User: The target is an SH3 domain-containing protein from Streptomyces, possibly just one domain of it.

Target sequence: MRAAAAGLTASVFLGGALALAPAANAVGGHSKCTSDANMNGKVDVTNVNLRKGPGTSYGSYGQLTKGARVYIDCVRQPDITKQPWLYIKVNSGAHKGQRGWVRDDLIYWPIWS

Starting minibinder: SDEELFERLRELAEESGSIEAQIFYSPLKNRAKRDPEAAARKARRLYELIASSEDPASLTFDEIVEALESA

Predicted starting complex, target first:
């Protein structure tokens, strides 16, 4: 006699599962921008990395096609001495549909037309 | 000189309090390596826009883009 079925720890020990809320708007999200832009541009040169965040220290999703159309969503430039980074969406070529970050000087802005 | 133009533009944009105007300084200066005449022309237009504005801090991206596109 006597029940020894006290194996209830496994199902109740799911507390750590609640910590699986990933950052849906990681460093690549619009919230890192300091100003909106809402313009269309295009990739101006070769060897342009689509970055996971606003800086060369962030990894790359891969390279964009020269001449590819992009939507320039917003800009991160905390002050005039800092390199501006553009949060974009790729609209043609490699990585079409992908959002990410590029240096401002690698994009042909509409002001050059 | 173009170098002096960009230095004056940087100073004016910083003094203006316009975040939007300040953001355009870097694209203009970087472009000067590949198209110095167009970059200088648009840099002069931006300078004139800031200098002539009664409230440069209120300039919007749309206003700046329109002015620079027409230059």
């Amino acid at each position: 006699m006597r029940a020894a079925a006290a194996g209830l720890t496994a199902s109740v020990f799911l507390g750590g599962a609640l910590a699986l809320a990933p950052a849906a708007n990681a460093v690549g999200g619009h919230s890192k921008c300091t100003s909106d832009a809402n313009m269309n541009g295009k990739v101006d040169v070769t060897n342009v990395n689509l970055r996971k965040g606003p800086g060369t220290s962030y990894g790359s999703y891969g390279q964009l096609t020269k001449g590819a159309r992009v939507y320039i969503d917003c800009v991160r430039q905390p002050d005039i001495t800092k390199q501006p980074w553009l949060y974009i969406k790729v609209n043609s070529g490699a990585h079409k549909g992908q959002r990410g970050w590029v240096r401002d000087d690698l994009i042909y802005w509409p002001i050059w037309s | 000189s173009d170098e002096e133009l960009f230095e004056r533009l940087r100073e004016l944009a910083e003094e203006s309090g316009s975040i939007e105007a300040q953001i355009f300084y870097s694209p203009l200066k970087n472009r000067a390596k590949r198209d110095p005449e167009a970059a200088a022309r648009k840099a002069r237009r931006l300078y004139e826009l800031i200098a002539s504005s009664e409230d440069p801090a209120s300039l919007t991206f749309d206003e700046i883009v329109e002015a620079l596109e027409s230059a």

Reply: Every structure here, and every gain, loss or tie in binding, is a computed estimate rather than a measurement.

User: The first mutant changes the binder's A to V at position 38 and E to M at position 69. Is binding lost?

Reply: No, a gain is predicted, and this mutant becomes the incumbent. In helix 3, A38 only grazes target W112, whereas V38 rests against it. In helix 4, M69 settles onto target P110 and I111, which E69 hardly reaches. Fuller nonpolar contact with this greasy patch plausibly helps, though neither mutation can be credited alone.

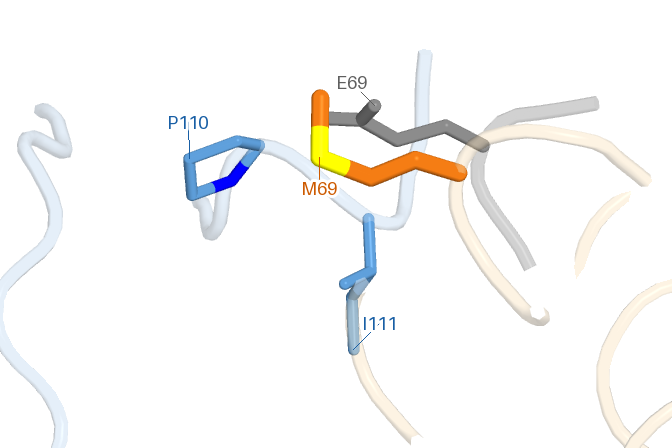
E to M at position 69 beside target P110 and I111, with the old side chain gray, the new one orange and target residues blue. In every panel, a dashed line is a polar contact in that particular model; the discussion ignores those that don't recur across predictions.

User: Take Y to D at position 25 and F to A at position 61. Is that stronger or weaker than the incumbent?

Reply: Far weaker, as predicted, with no reliable bound arrangement. In the incumbent, Y25 in helix 2 lies against target I80, and F61 in helix 4 covers target D36, A37, M39, V75 and W109. Removing both rings probably strips nonpolar cover from separate parts of the site, but the new contacts are unknown.

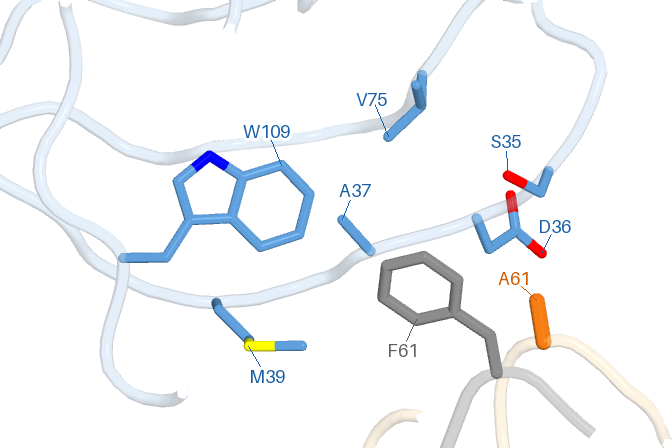
F to A at position 61, with target D36, A37, M39, V75 and W109.

User: Would K to V at position 42 with F to N at position 61 improve on the incumbent?

Reply: No, it is a predicted setback. K42 in helix 3 hydrogen-bonds to the target backbone at I111 and S113; valine cannot, and keeps only the contact with target W112. N61 bonds to the backbone of target D36 and still meets A37, but leaves M39, V75 and W109. Either loss could be responsible.

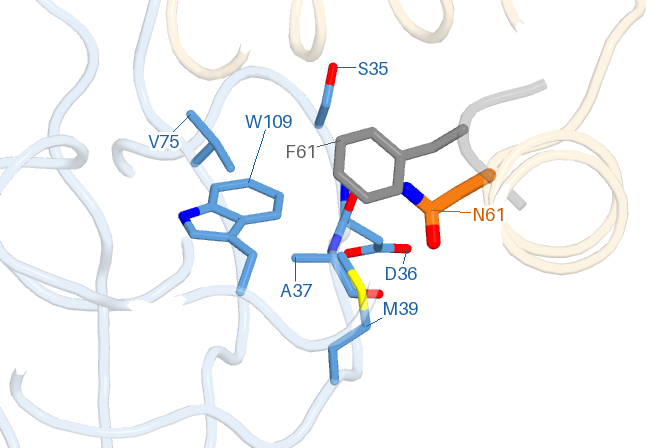
F to N at position 61, with target D36, A37, M39, V75 and W109.

User: Is it correct that R to T at position 31 with M to Q at position 69 outperforms the incumbent?

Reply: Incorrect; it is predicted to underperform. R31 in helix 2 forms a salt bridge with target D44 and lies along Y108 and W112, while the short, neutral T31 reaches only W112. Q69 trades target P110 and I111 for W112, and binder K42 loses its backbone bonds. The missing salt bridge is one plausible cause.

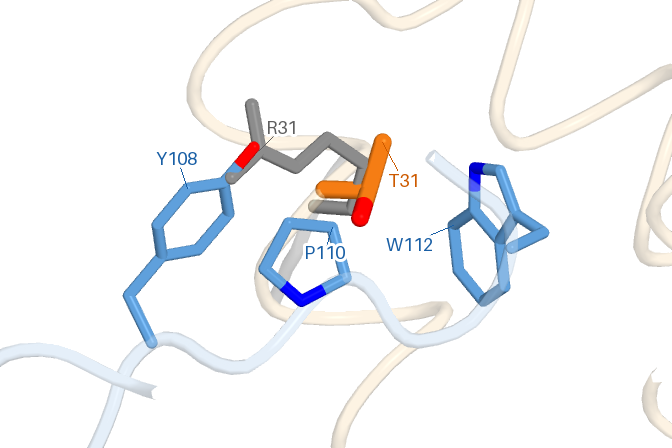
R to T at position 31, with the old binder laid onto the new pose, near target Y108, P110 and W112.

User: Does binding suffer with E to L at position 20 and L to I at position 68?

Reply: Yes, predicted binding declines. Position 20 in helix 2 only brushes target S35 either way. In helix 4, I68 keeps the leucine's contact with target I111 and adds W112, but binder F61 and V65 lose target V75 and M39, respectively. Isoleucine's branch near the backbone may shift that helix, though the cause is not isolated.

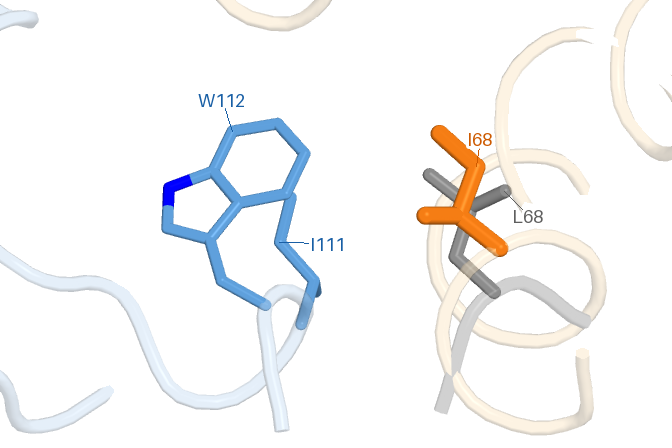
L to I at position 68, with target I111 and W112.

User: Which describes Q to H at position 22 with L to K at position 68, stronger or weaker?

Reply: Much weaker in the prediction, which finds no trustworthy pose. The incumbent's Q22, in helix 2, touches target I80, and its L68 touches target I111. Putting a charge against that isoleucine is a likely problem, although the histidine may contribute.

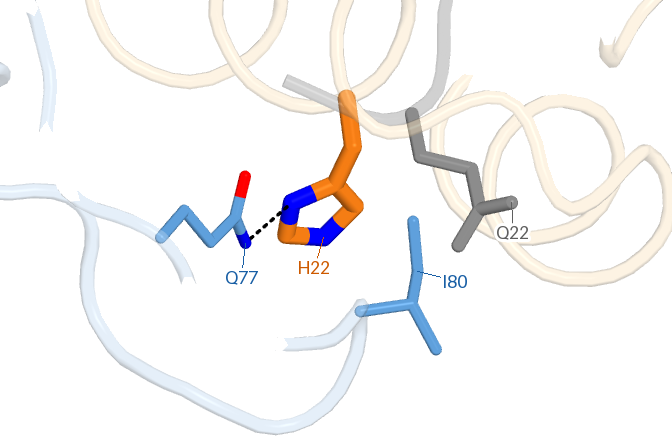
Q to H at position 22, with target Q77 and I80.

User: Would adopting P to L at position 27 and S to E at position 52 improve our hit?

Reply: Yes, a large predicted improvement, making this the new incumbent. P27 in helix 2 touches only target W112, while L27 nestles among P84, D104, W109 and W112. Binder S26 and N30 gain hydrogen bonds to target Q77 and D104, respectively. Position 52 in helix 3 has no lasting target contact either way, so position 27 is the likelier cause. Leucine offers nonpolar surface, and replacing proline may also let the helix sit better.

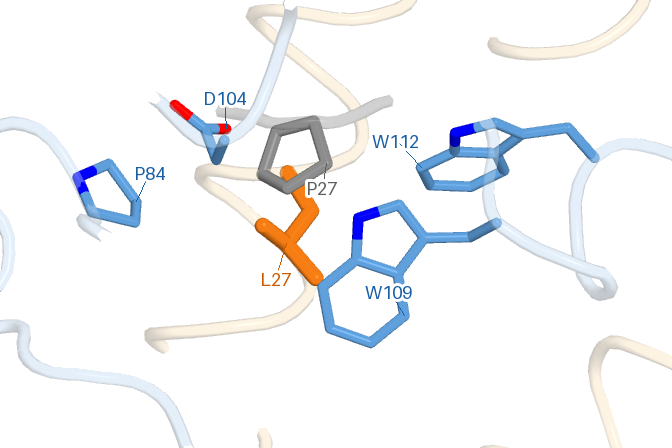
P to L at position 27, with target P84, D104, W109 and W112.

User: Does E to H at position 20 with V to W at position 38 outperform this incumbent?

Reply: No, it is expected to underperform. H20 gains a hydrogen bond to target S35. W38 extends the valine's contact with target W112 to I111 and bonds to the W112 backbone. However, binder K42 loses its bond to the backbone of target I111. The big ring may crowd its neighbor, but the contacts do not clearly explain the decline.

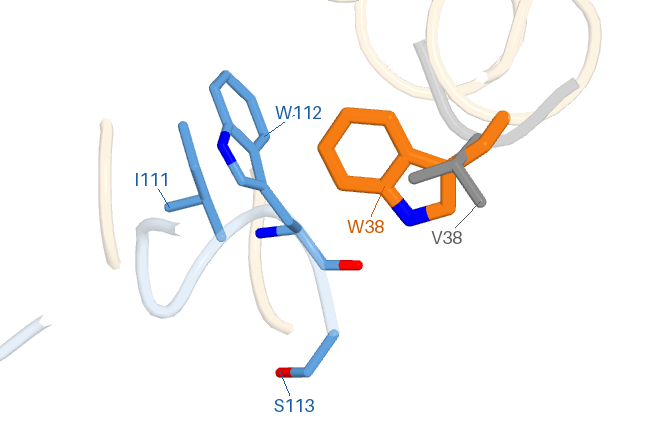
V to W at position 38, with target I111, W112 and S113.

User: Is binding lost with Q to S at position 22 and N to H at position 30?

Reply: No, it is preserved in the prediction, and the incumbent stays. S22 still touches target I80. In helix 2, H30 keeps the asparagine's hydrogen bond to target D104 while leaning toward D105. Both side chains can donate a hydrogen bond, which may be what this acidic spot needs.

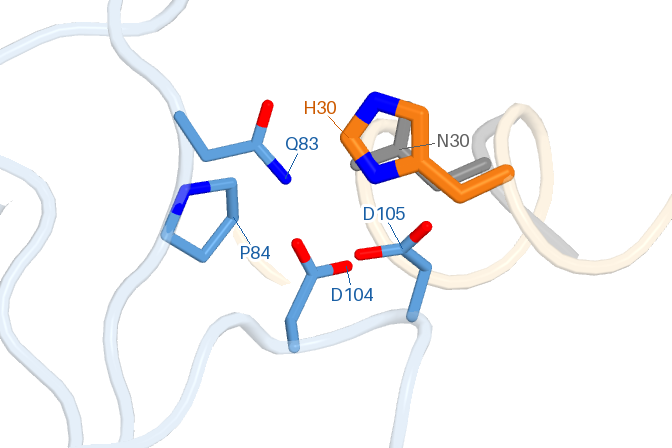
N to H at position 30, with target Q83, P84, D104 and D105.

User: Is L to G at position 27 with R to Y at position 31 a stronger binder or a weaker one?

Reply: A far weaker one, by prediction. G27 leaves target P84 and W109 and scarcely reaches D104 or W112. Y31 still lies against target Y108 and W112 but cannot form the salt bridge with D44, and binder N30 loses its bond to target D104. Glycine may also loosen the helix, so several causes are possible.

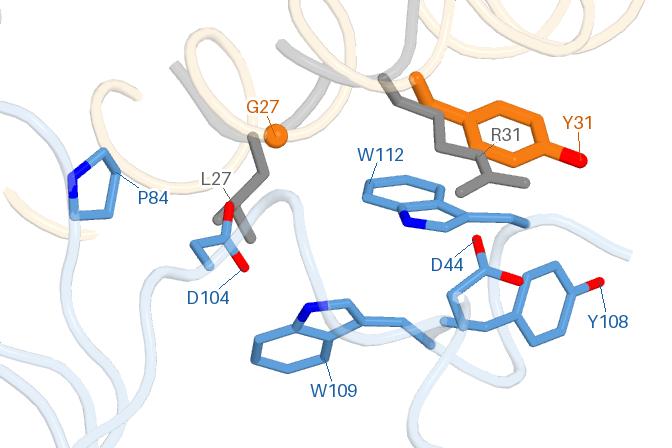
L to G at position 27 and R to Y at position 31, with target D44, P84, D104, Y108, W109 and W112.

User: Would switching to E to R at position 20 and L to V at position 28 be an improvement?

Reply: No, it is predicted to be a lateral change, so the incumbent remains. Position 20 still only skims target S35, which may be why reversing its charge is tolerated. In helix 2, V28 meets target W112 as the leucine does, so a smaller nonpolar group seems sufficient.

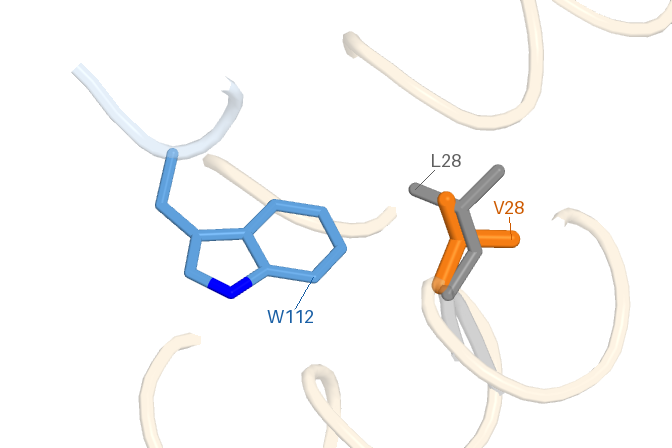
L to V at position 28, with target W112.

User: Is it correct that F to L at position 61 with M to E at position 69 beats the incumbent?

Reply: Incorrect; predicted performance is on par, and neither is kept. F61 touches target A37 and W109 in this incumbent, and L61 touches D36 and A37, while binder F24 picks up target W109. E69 keeps target I111 but loses P110. Position 61 apparently accepts a sizeable nonpolar group without a ring, and M69 looks dispensable here.

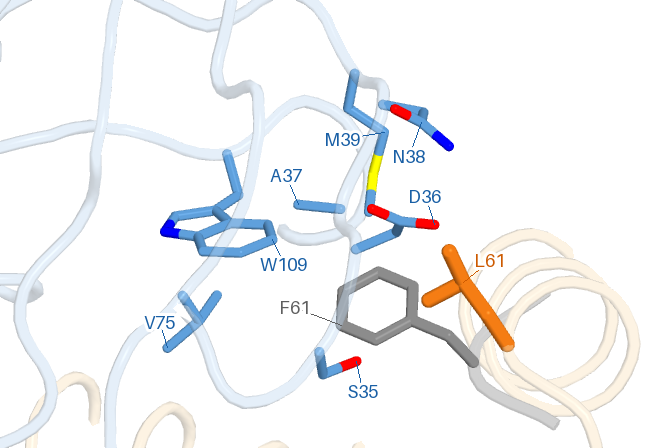
F to L at position 61, with target D36, A37, M39, V75 and W109.

User: Do L to I at position 28 and R to S at position 34 cost any binding?

Reply: No, computed binding holds level, and the incumbent stands. I28 maintains the contact with target W112. R34 in helix 2 makes a salt bridge and a backbone hydrogen bond with target D105, but also sits near the positive R103. S34 has no stable target contact, so losing attraction and repulsion together may roughly cancel.

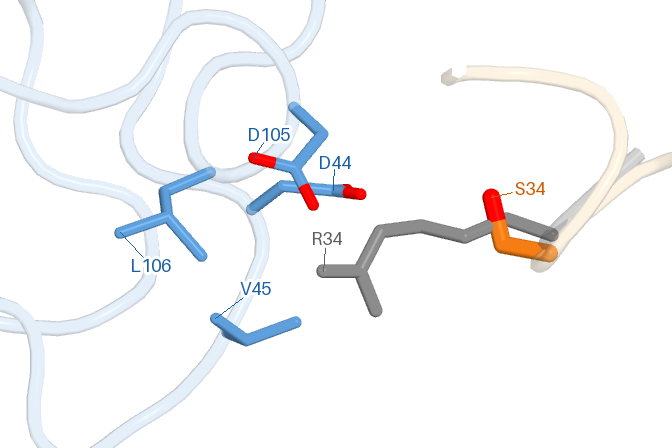
R to S at position 34, with target D44, V45, D105 and L106.

User: Is R to L at position 10 with I to Y at position 23 stronger or weaker than the incumbent?

Reply: Weaker, according to the prediction. Position 10 in helix 1 touches target I80 either way. In helix 2, I23 lies against target V75 and Q77, whereas Y23 keeps V75, reaches P84 and W109, and bonds to D104. Binder S26 and L27 both lose target P84, and L27 loses D104, so the tyrosine may be displacing its neighbors.

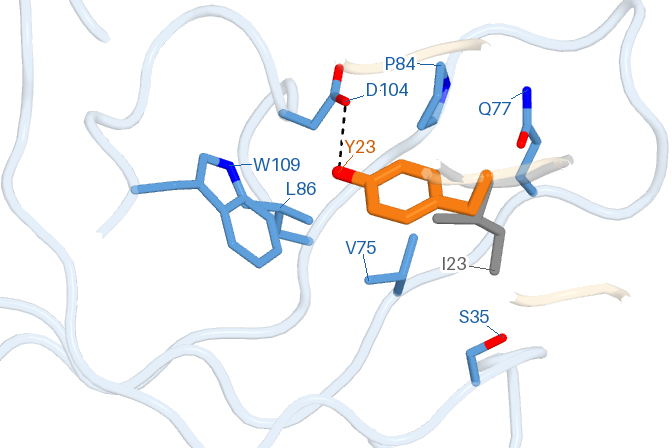
I to Y at position 23, with target V75, Q77, P84, D104 and W109.

User: Would I to V at position 19 with R to L at position 34 give us a better hit?

Reply: No, the predicted move is sideways, and the incumbent is retained. Position 19 in helix 2 only grazes target T34 with either side chain. L34 gives up the arginine's bonds to target D105 and merely brushes D44 and D105, again suggesting that those bonds bring little net benefit.

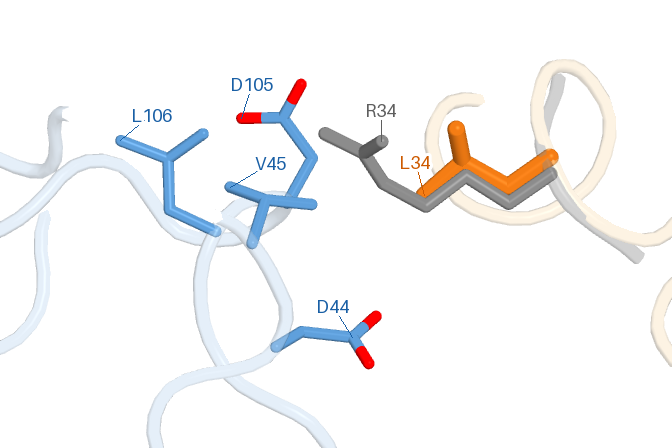
R to L at position 34, with target D44, V45, D105 and L106.

User: Does L to A at position 27 with V to T at position 38 outperform the incumbent?

Reply: No, they are modelled as on par, so nothing changes. A27 loses target P84 and D104 but keeps W109 and W112, while T38 makes only glancing contact with W112. Leucine's full bulk therefore seems unnecessary. Alanine and leucine are both nonpolar and favor helices, unlike proline and glycine, which may matter more than size.

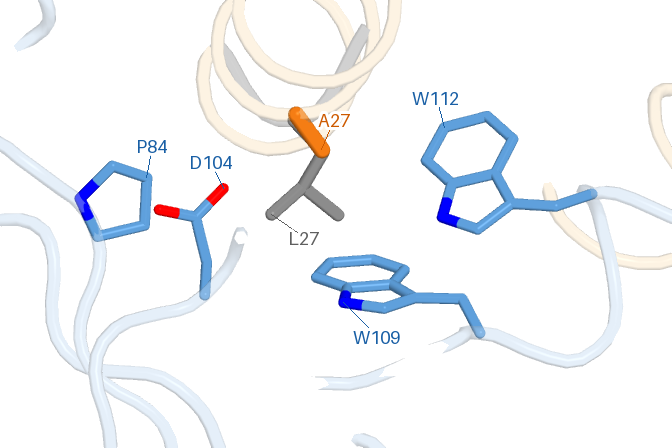
L to A at position 27, with target P84, D104, W109 and W112.

User: Is binding lost with E to L at position 14 and R to S at position 34?

Reply: No, it is predicted to be unchanged, and the incumbent stays. In helix 1, L14 touches target I80 as the glutamate does, with no evident reward for being greasier. S34 again lets go of target D105 without apparent cost.

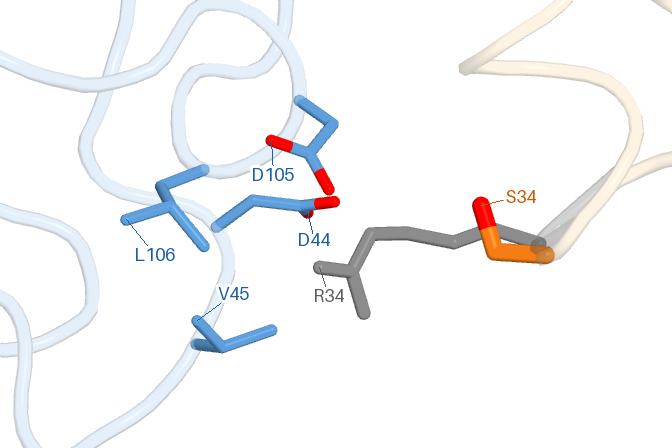
R to S at position 34, with target D44, V45, D105 and L106.

User: Is R to I at position 34 with V to A at position 65 stronger or weaker?

Reply: Neither; predicted binding is equivalent, and the incumbent holds. I34 loses the arginine's bonds and only skims target D105. In helix 4, A65 keeps target M39 but loses I111, while binder M69 gains M39, perhaps compensating for the smaller side chain.

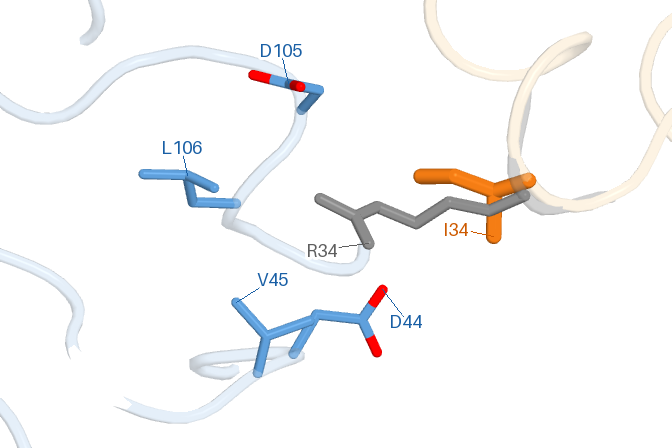
R to I at position 34, with target D44, V45, D105 and L106.

User: Which design is best overall?

Reply: The incumbent, which has a confidently modelled interface and is predicted to bind far better than the start. It carries P to L at position 27, A to V at position 38, S to E at position 52 and E to M at position 69.

Final sequence: SDEELFERLRELAEESGSIEAQIFYSLLKNRAKRDPEVAARKARRLYELIAESEDPASLTFDEIVEALMSA

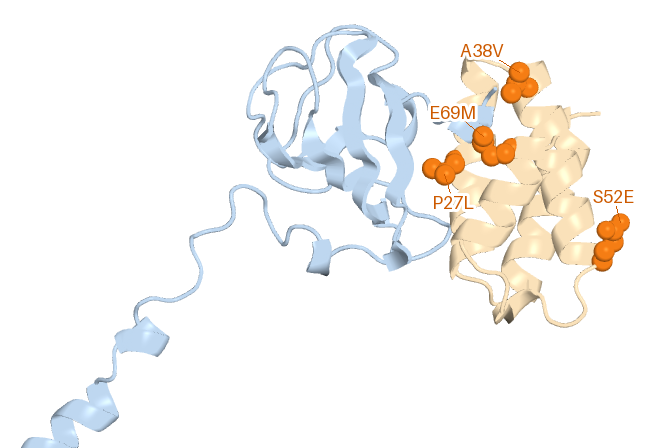
The final complex, target pale blue and binder pale orange, with side chains that differ from the start as orange spheres.

User: What does this target want from a binder?

Reply: The predictions favor nonpolar cover over target W109, I111 and W112, flanked by polar bonds, though paired mutations make each assignment an inference. On the binder, they favor leucine or alanine at 27, an aliphatic group at 28, a modest side chain at 38, phenylalanine or leucine at 61, and leucine at 68. They also favor keeping I23 against target V75 and Y25 against target I80.

The favored polar partners are R31 for target D44, K42 for the target backbone at I111 and S113, and a hydrogen-bond donor at 30 for target D104. Binder positions 34, 65 and 69 appear more forgiving.

The predictions argue against proline or glycine at 27, large rings at 23 or 38, small side chains at 61, and a charge at 25 or 68. Added contacts tend to bring no predicted benefit when they come at the expense of their neighbors' contacts.